# Designing a minibinder for a winged helix protein

The target is a winged helix DNA-binding domain-containing protein from Alphaproteobacteria.

Target sequence: MTEIDLANRRFSFRRRPVPVPGDLRIAWRVALIMAMLGSSRANRASLAKLHIINDAIRSGQQDKLKTILSGTHAAVPWNLRVEPAFARAVDFVVGEKLAIWTKATGRAALQLTKTGVDAAAAVMGVEDALVEERAAVAELAKLITETGVGALLGEKVRA

Starting binder sequence: SEEEVKKIFEEEVEKAKKAGGNVKGKVLAYILNDPEKASDLGDDEADETALLLLRFYFRYFFLR

In silico complex, binder last:
Amino acid sequence: MTEIDLANRRFSFRRRPVPVPGDLRIAWRVALIMAMLGSSRANRASLAKLHIINDAIRSGQQDKLKTILSGTHAAVPWNLRVEPAFARAVDFVVGEKLAIWTKATGRAALQLTKTGVDAAAAVMGVEDALVEERAAVAELAKLITETGVGALLGEKVRA
Amino acid sequence: SEEEVKKIFEEEVEKAKKAGGNVKGKVLAYILNDPEKASDLGDDEADETALLLLRFYFRYFFLR
Repeated sequence: MTEIDLANRRFSFRRRPVPVPGDLRIAWRVALIMAMLGSSRANRASLAKLHIINDAIRSGQQDKLKTILSGTHAAVPWNLRVEPAFARAVDFVVGEKLAIWTKATGRAALQLTKTGVDAAAAVMGVEDALVEERAAVAELAKLITETGVGALLGEKVRA
Repeated sequence: SEEEVKKIFEEEVEKAKKAGGNVKGKVLAYILNDPEKASDLGDDEADETALLLLRFYFRYFFLR
């Protein structure tokens, strides 16, 4: 095999596998939040639920999270420090009136507005952008219940 | 620079209309897929540009 063949393979690998965190793009997080909310029961999700899903996708641990959810439970370390890019994406979604603040199981939550529901449907229908990421967050949003958020954070059920 | 971003958004809407099919999806895919012009900007400017494009996107297709 020639050096040209090896260079072509390395170039292709560098283009296809992207080991860098995809968390640097605020616009991507807006789209992912819309997909999470559009896939959540009642189009509502606690901020904690959104953070857990974002953290799993950002760290490449979506399969690990799904395994935890299919078993009894395991505490997922919850970092109370909010990522600036994610926090900005939440502010954008609320500021553009795609969602409003509400509560879910005693936690701060986002609820899609009517406009937000239509926008989320459009986001989830895009074929050529964030396809794998959107599918992963949509699946996780359906699997995580608001009562399950406490177990993921290591919180004990009252009494 | 908001005027420049609005112009870019309007051009992409027109391109998507000419291509036909899912116009909302095509414009959103453009915004999300790191357009060549965004790569010429600094990271903070690229993020602000993408957010302005999203703002125009949601307002154009869903609020107005």

Every structure and binding effect described here is a computed prediction, not a measurement.

## Step 1: Lys37Gln and Ala46Leu

Binder residues Lys37 (helix 2) and Ala46 (helix 3) make no lasting target contact. What follows from changing them to glutamine and leucine?

Prediction: Predicted affinity is about the same. Neither new side chain settles against the target, which probably explains the indifference. The starting design remains the baseline.

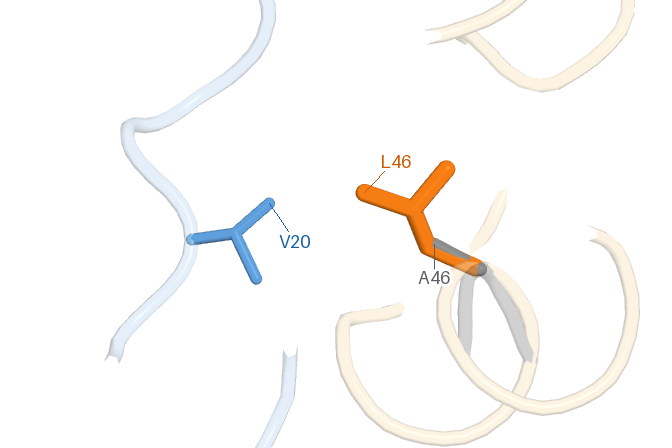
Ala46Leu near target Val20, with the old binder overlaid on the new pose; the old side chain is gray, the new one orange and target residues blue. The close-ups each come from a single predicted structure, whose polar contacts are dashed; the discussion ignores those that don't recur across predictions.

## Step 2: Leu32Val and Arg59Asp

Binder Leu32, in helix 2, packs against target Ala27, Trp28, Ala31 and Ala129 and hydrogen-bonds to Trp28 through the backbone. Arg59, in helix 3, forms a salt bridge with target Glu96. How do valine and aspartate compare?

Prediction: Predicted affinity falls, and both changes are dropped. Val32 touches Leu130 but loses Ala31, Ala129 and the hydrogen bond, while Asp59 brings negative charge close to Glu96. Looser packing, repulsion or both could be responsible.

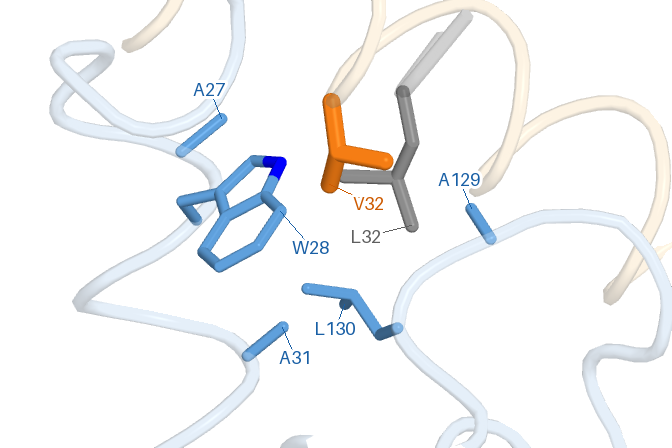
Leu32Val with target Ala27, Trp28, Ala31, Ala129 and Leu130.

## Step 3: Leu54Phe

In helix 3, binder Leu54 rests on a nonpolar patch made of target Ala27, Val30 and Phe92. What does an aromatic ring do here?

Prediction: The variant is predicted to bind more weakly, so leucine stays. Phe54 touches the same residues, and contacts alone do not explain the loss. The rigid ring may fit the space less well.

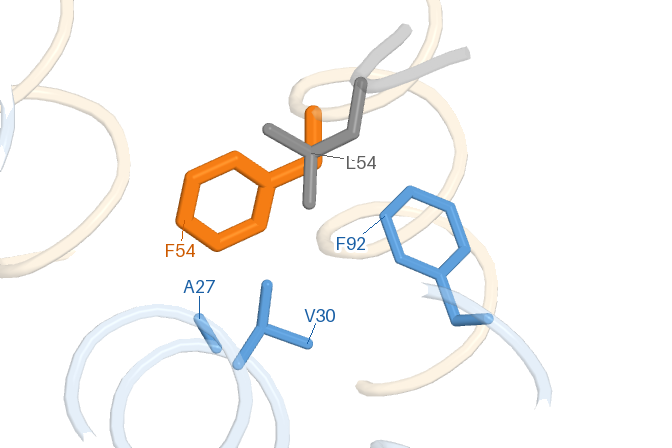
Leu54Phe with target Ala27, Val30 and Phe92.

## Step 4: Leu54Val

How does the smaller valine fare in place of Leu54 on that same patch?

Prediction: Predicted affinity decreases, and the baseline stands. Val54 keeps target Ala27 and Phe92 but no longer reaches Val30, suggesting that it underfills the site.

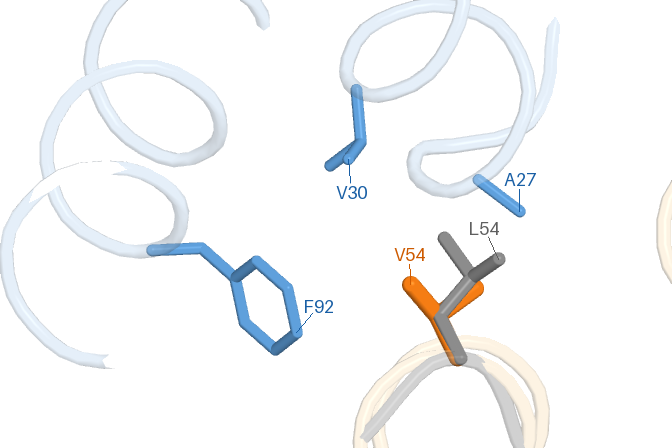
Leu54Val with target Ala27, Val30 and Phe92.

## Step 5: Leu28Thr and Leu32Phe

Binder Leu28 lies against target Val123 and Val126, a helical turn from Leu32 and its contacts around Trp28 and Ala129. What if they become threonine and phenylalanine?

Prediction: This variant is far less likely to bind, by the model, and is discarded. It has no reliable placement on the target. Threonine offers less nonpolar surface and phenylalanine may crowd its neighbors, but their effects cannot be separated.

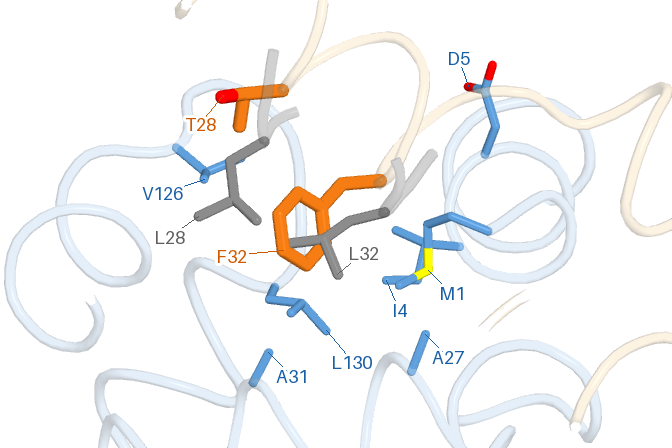
Leu32Phe and Leu28Thr, with target residues including Ala27, Ala31, Val126 and Leu130.

## Step 6: Asp47Glu and Leu54Trp

Binder Asp47, in helix 3, touches target Ile26, while Leu54 covers Ala27, Val30 and Phe92. What comes of enlarging both?

Prediction: Predicted affinity is lower, and neither change is kept. Glu47 adds contact with target Leu24, but Trp54 loses Ala27. Binder Leu32 also leaves Ala27, and Phe62 leaves Ala122. Tryptophan's bulk may disturb the fit, though glutamate could contribute.

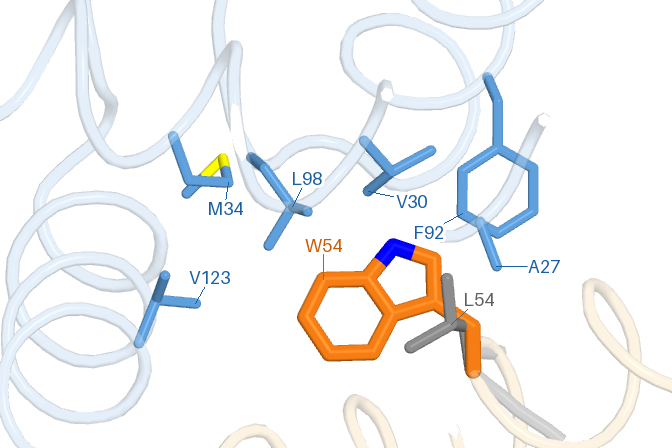
Leu54Trp amid target Ala27, Val30, Met34, Phe92, Leu98 and Val123.

## Step 7: Phe62Val

At the end of helix 3, binder Phe62 lies along a target helix at Asp118, Ala119 and Ala122. What is the effect of valine?

Prediction: Predicted affinity falls sharply, so phenylalanine stays. Val62 trades Ala122 for target Thr115. Small alanines leave room for a broad ring, and valine probably covers much less of that surface.

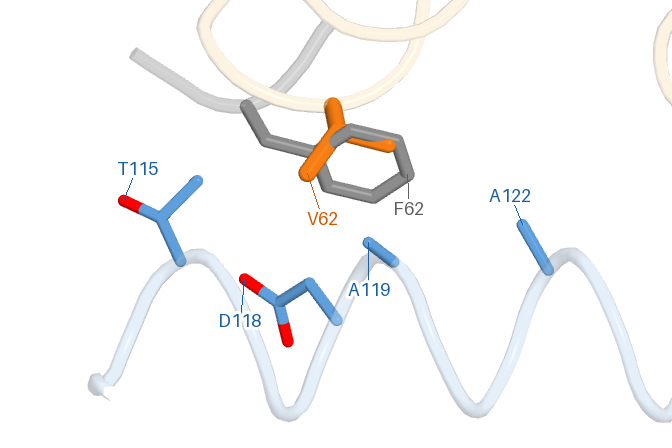
Phe62Val with target Thr115, Asp118, Ala119 and Ala122.

## Step 8: Leu51Ile and Phe62Ile

Binder Leu51, in helix 3, touches target Ile26 and Phe92, and Phe62 spans Asp118, Ala119 and Ala122. How does isoleucine serve at both positions?

Prediction: The pair is predicted to bind more weakly and is set aside. Ile51 keeps leucine's partners, whereas Ile62 swaps Ala122 for Thr115. That points tentatively to position 62.

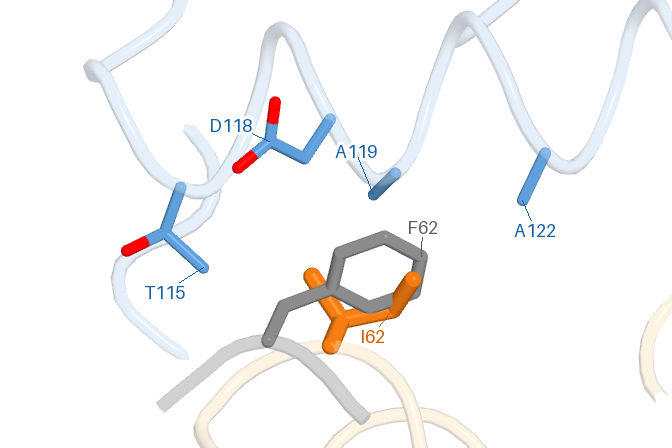
Phe62Ile, from the double variant, with target Thr115, Asp118, Ala119 and Ala122.

## Step 9: Leu54Phe and Phe62Tyr

Binder Leu54, on the patch around target Val30, becomes phenylalanine, while Phe62, over Asp118, Ala119 and Ala122, gains a hydroxyl. What results?

Prediction: Predicted affinity is much lower, and the baseline holds. Phe54 keeps leucine's partners, and Tyr62 exchanges Ala122 for Thr115. The loss exceeds that of Leu54Phe alone, so tyrosine probably adds a penalty, perhaps because its hydroxyl is hard to accommodate.

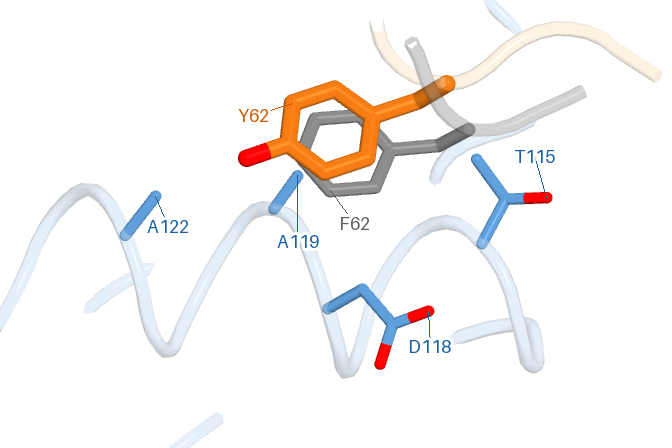
Phe62Tyr with target Thr115, Asp118, Ala119 and Ala122.

## Step 10: Leu32Lys

Binder Leu32 sits among target Ala27, Trp28, Ala31 and Ala129. What happens with a long, positively charged side chain?

Prediction: The design is much less likely to bind, by the model, and leucine is retained. No dependable pose emerges. Placing a charge among these nonpolar residues is probably costly, since it must shed water.

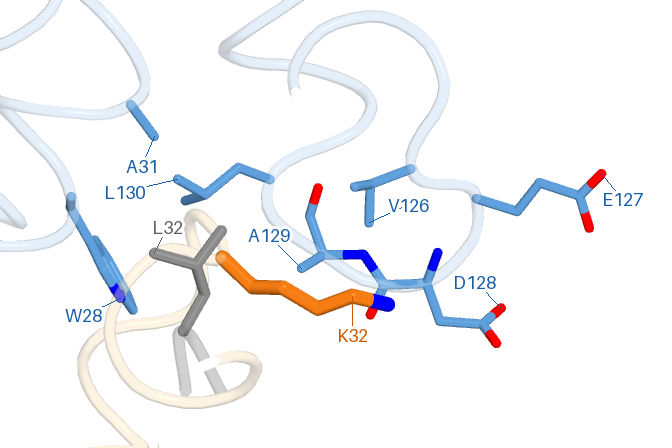
Leu32Lys overlaid on the baseline pose, near target Trp28, Ala31, Asp128 and Ala129.

## Step 11: Phe62Ile

What does isoleucine do on its own in place of binder Phe62, over target Asp118, Ala119 and Ala122?

Prediction: Predicted affinity decreases, and the change is dropped. Ile62 loses Ala122, so this change could account for step 8. It costs less than valine, consistent with a site that rewards nonpolar coverage.

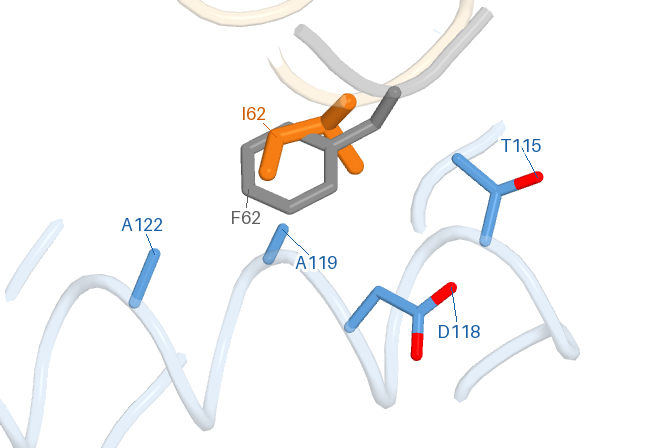
Phe62Ile alone, with target Thr115, Asp118, Ala119 and Ala122.

## Step 12: Leu54Lys

How does lysine compare with binder Leu54 against target Ala27, Val30 and Phe92?

Prediction: The variant is predicted to bind far more weakly and is discarded. The model cannot place it with confidence, probably because the patch offers no partner for a charge. With the earlier variants, this suggests a need for both leucine's shape and its nonpolar character.

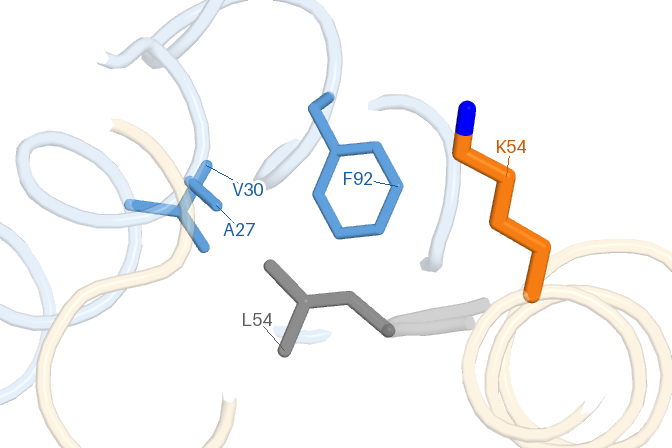
Leu54Lys overlaid on the baseline pose, with target Ala27, Val30 and Phe92.

## Step 13: Asp34Val and Pro35Val

Binder Asp34 and Pro35, in helix 2, have no consistent target contact. What if both become valine?

Prediction: Predicted affinity rises, and this variant becomes the baseline. The binder shifts, with Val34 meeting target Leu6 and Val35 packing against Ala27, Trp28 and Leu130. Binder Leu32 gives up Ala27 and Trp28 for Val126, Leu28 gains Ala122, and Glu36 gains Ala129. Added nonpolar packing is a plausible cause, though neither valine can be credited alone.

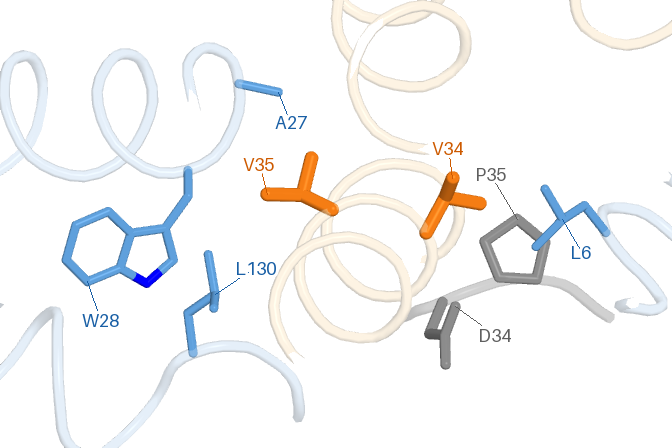
Asp34Val and Pro35Val with target Leu6, Ala27, Trp28 and Leu130, the old binder overlaid on the new pose.

## Step 14: Leu63Gln

In the new baseline, binder Leu63, just beyond helix 3, touches target Lys97 and Thr115. What does polar glutamine do?

Prediction: Predicted affinity is essentially unchanged, and leucine stays. Gln63 replaces the packing with a hydrogen bond to the backbone of target Glu96, apparently an even trade.

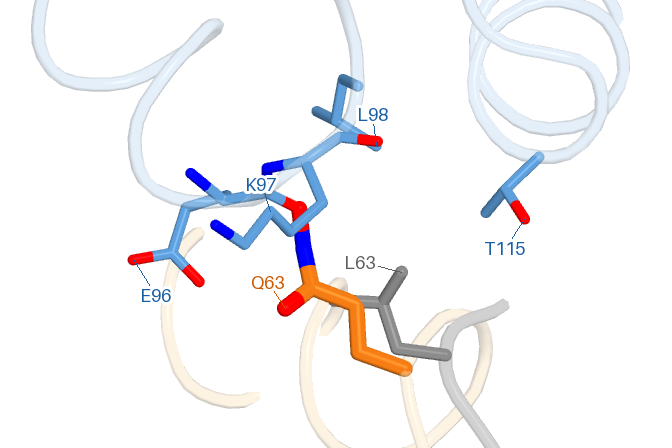
Leu63Gln with target Glu96, Lys97, Leu98 and Thr115.

## Step 15: Phe58Met

Binder Phe58, in helix 3, nestles among target Phe92, Leu98 and Ala119. How does flexible methionine compare?

Prediction: Predicted affinity is lower, so the ring is retained. Met58 keeps Leu98 and Ala119 but loses Phe92, suggesting that contact between the two aromatic rings matters.

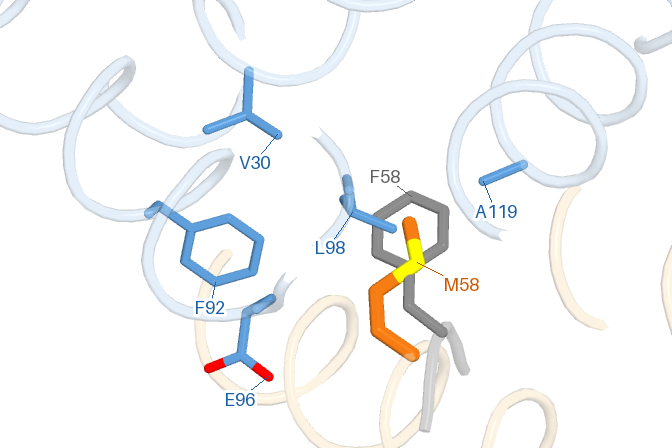
Phe58Met with target Val30, Phe92, Glu96, Leu98 and Ala119.

## Step 16: Leu41Glu

Binder Leu41, in helix 2, packs against target Ile4. What follows from putting an acidic residue there?

Prediction: The variant is predicted to bind more tightly and becomes the baseline. Glu41 has no lasting target contact, but the pose shifts. Binder Asp47 trades packing on Ile26 for Ala27 and hydrogen-bonds to the Trp28 backbone, while Ser39 stops packing on Arg25 and Trp28. The benefit seems indirect, perhaps arising from this reseating.

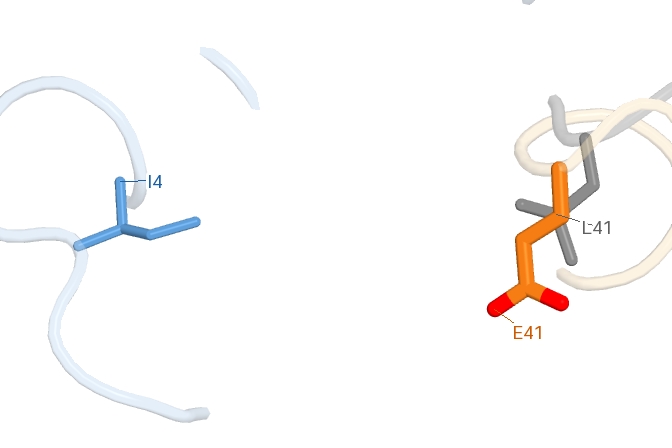
Leu41Glu with target Ile4.

## Step 17: Asp44Ser

Binder Asp44, early in helix 3, touches target Leu24. What is the effect of a smaller, uncharged serine?

Prediction: Predicted affinity falls steeply, and aspartate stays. Ser44 loses the contact and the binder shifts. Its Leu28 leaves target Ala122, Leu32 moves from Val126 to Ala31, Ala129 and Leu130, and Asn33 loses its hydrogen bond to Asp128. The Leu24 contact seems too small to explain this, so aspartate may help hold the pose.

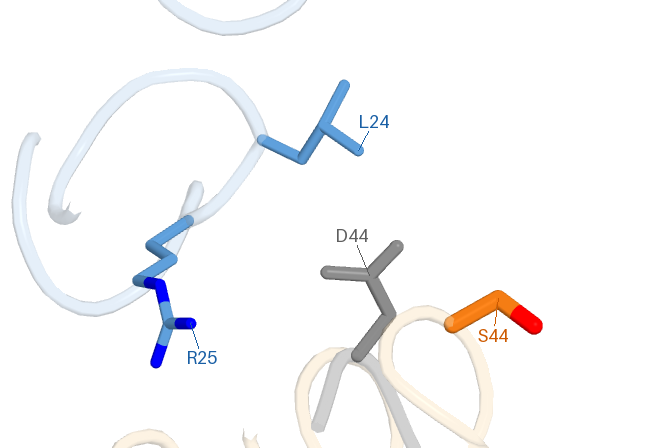
Asp44Ser with target Leu24 and Arg25.

## What this target wants from a binder

The best design is that of step 16, carrying Asp34Val, Pro35Val and Leu41Glu. Its predicted affinity is much higher than the starting design's, and its interface is modelled with confidence.

Final binder sequence: SEEEVKKIFEEEVEKAKKAGGNVKGKVLAYILNVVEKASDEGDDEADETALLLLRFYFRYFFLR

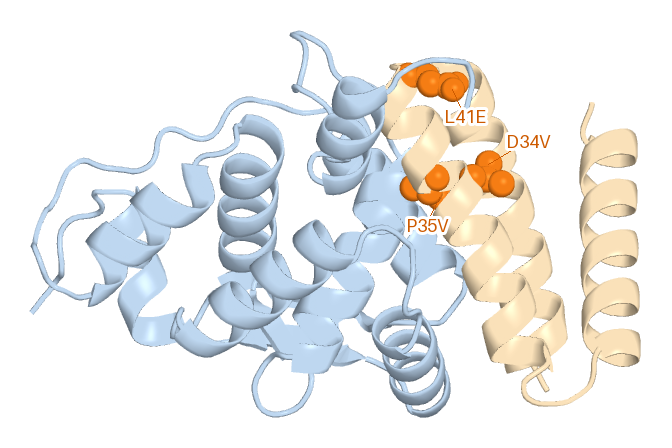
The final complex, with the target pale blue, the binder pale orange and the changed side chains as orange spheres.

The predictions favor a nonpolar face on binder helix 3: Leu51 against target Ile26, Ala27 and Phe92, and Leu54 against Ala27 and Val30. They favor phenylalanine at 58, beside target Phe92 and Leu98, and at 62, over Thr115, Asp118 and Ala119. In helix 2, nonpolar Leu28 and Leu32 cover the region around target Val126, and Val35, introduced with Val34, meets Trp28 and Leu130.

Polar contacts complete the modelled interface. Binder Arg55 and Arg59 pair with target Glu96, Asn33 bonds to Asp128, and Asp47 bonds to the backbone from Ile26 to Trp28. Aspartate is favored over serine at binder position 44 and glutamate over leucine at 41, while 37, 46 and 63 tolerate the changes tried.

The predictions argue against lysine at binder positions 32 and 54, anything larger or smaller than leucine among the residues tried at 54, and loss of the ring at 58 or 62. Tyrosine at 62 and a negative charge facing target Glu96 also look unfavorable, though each is tested only alongside another change.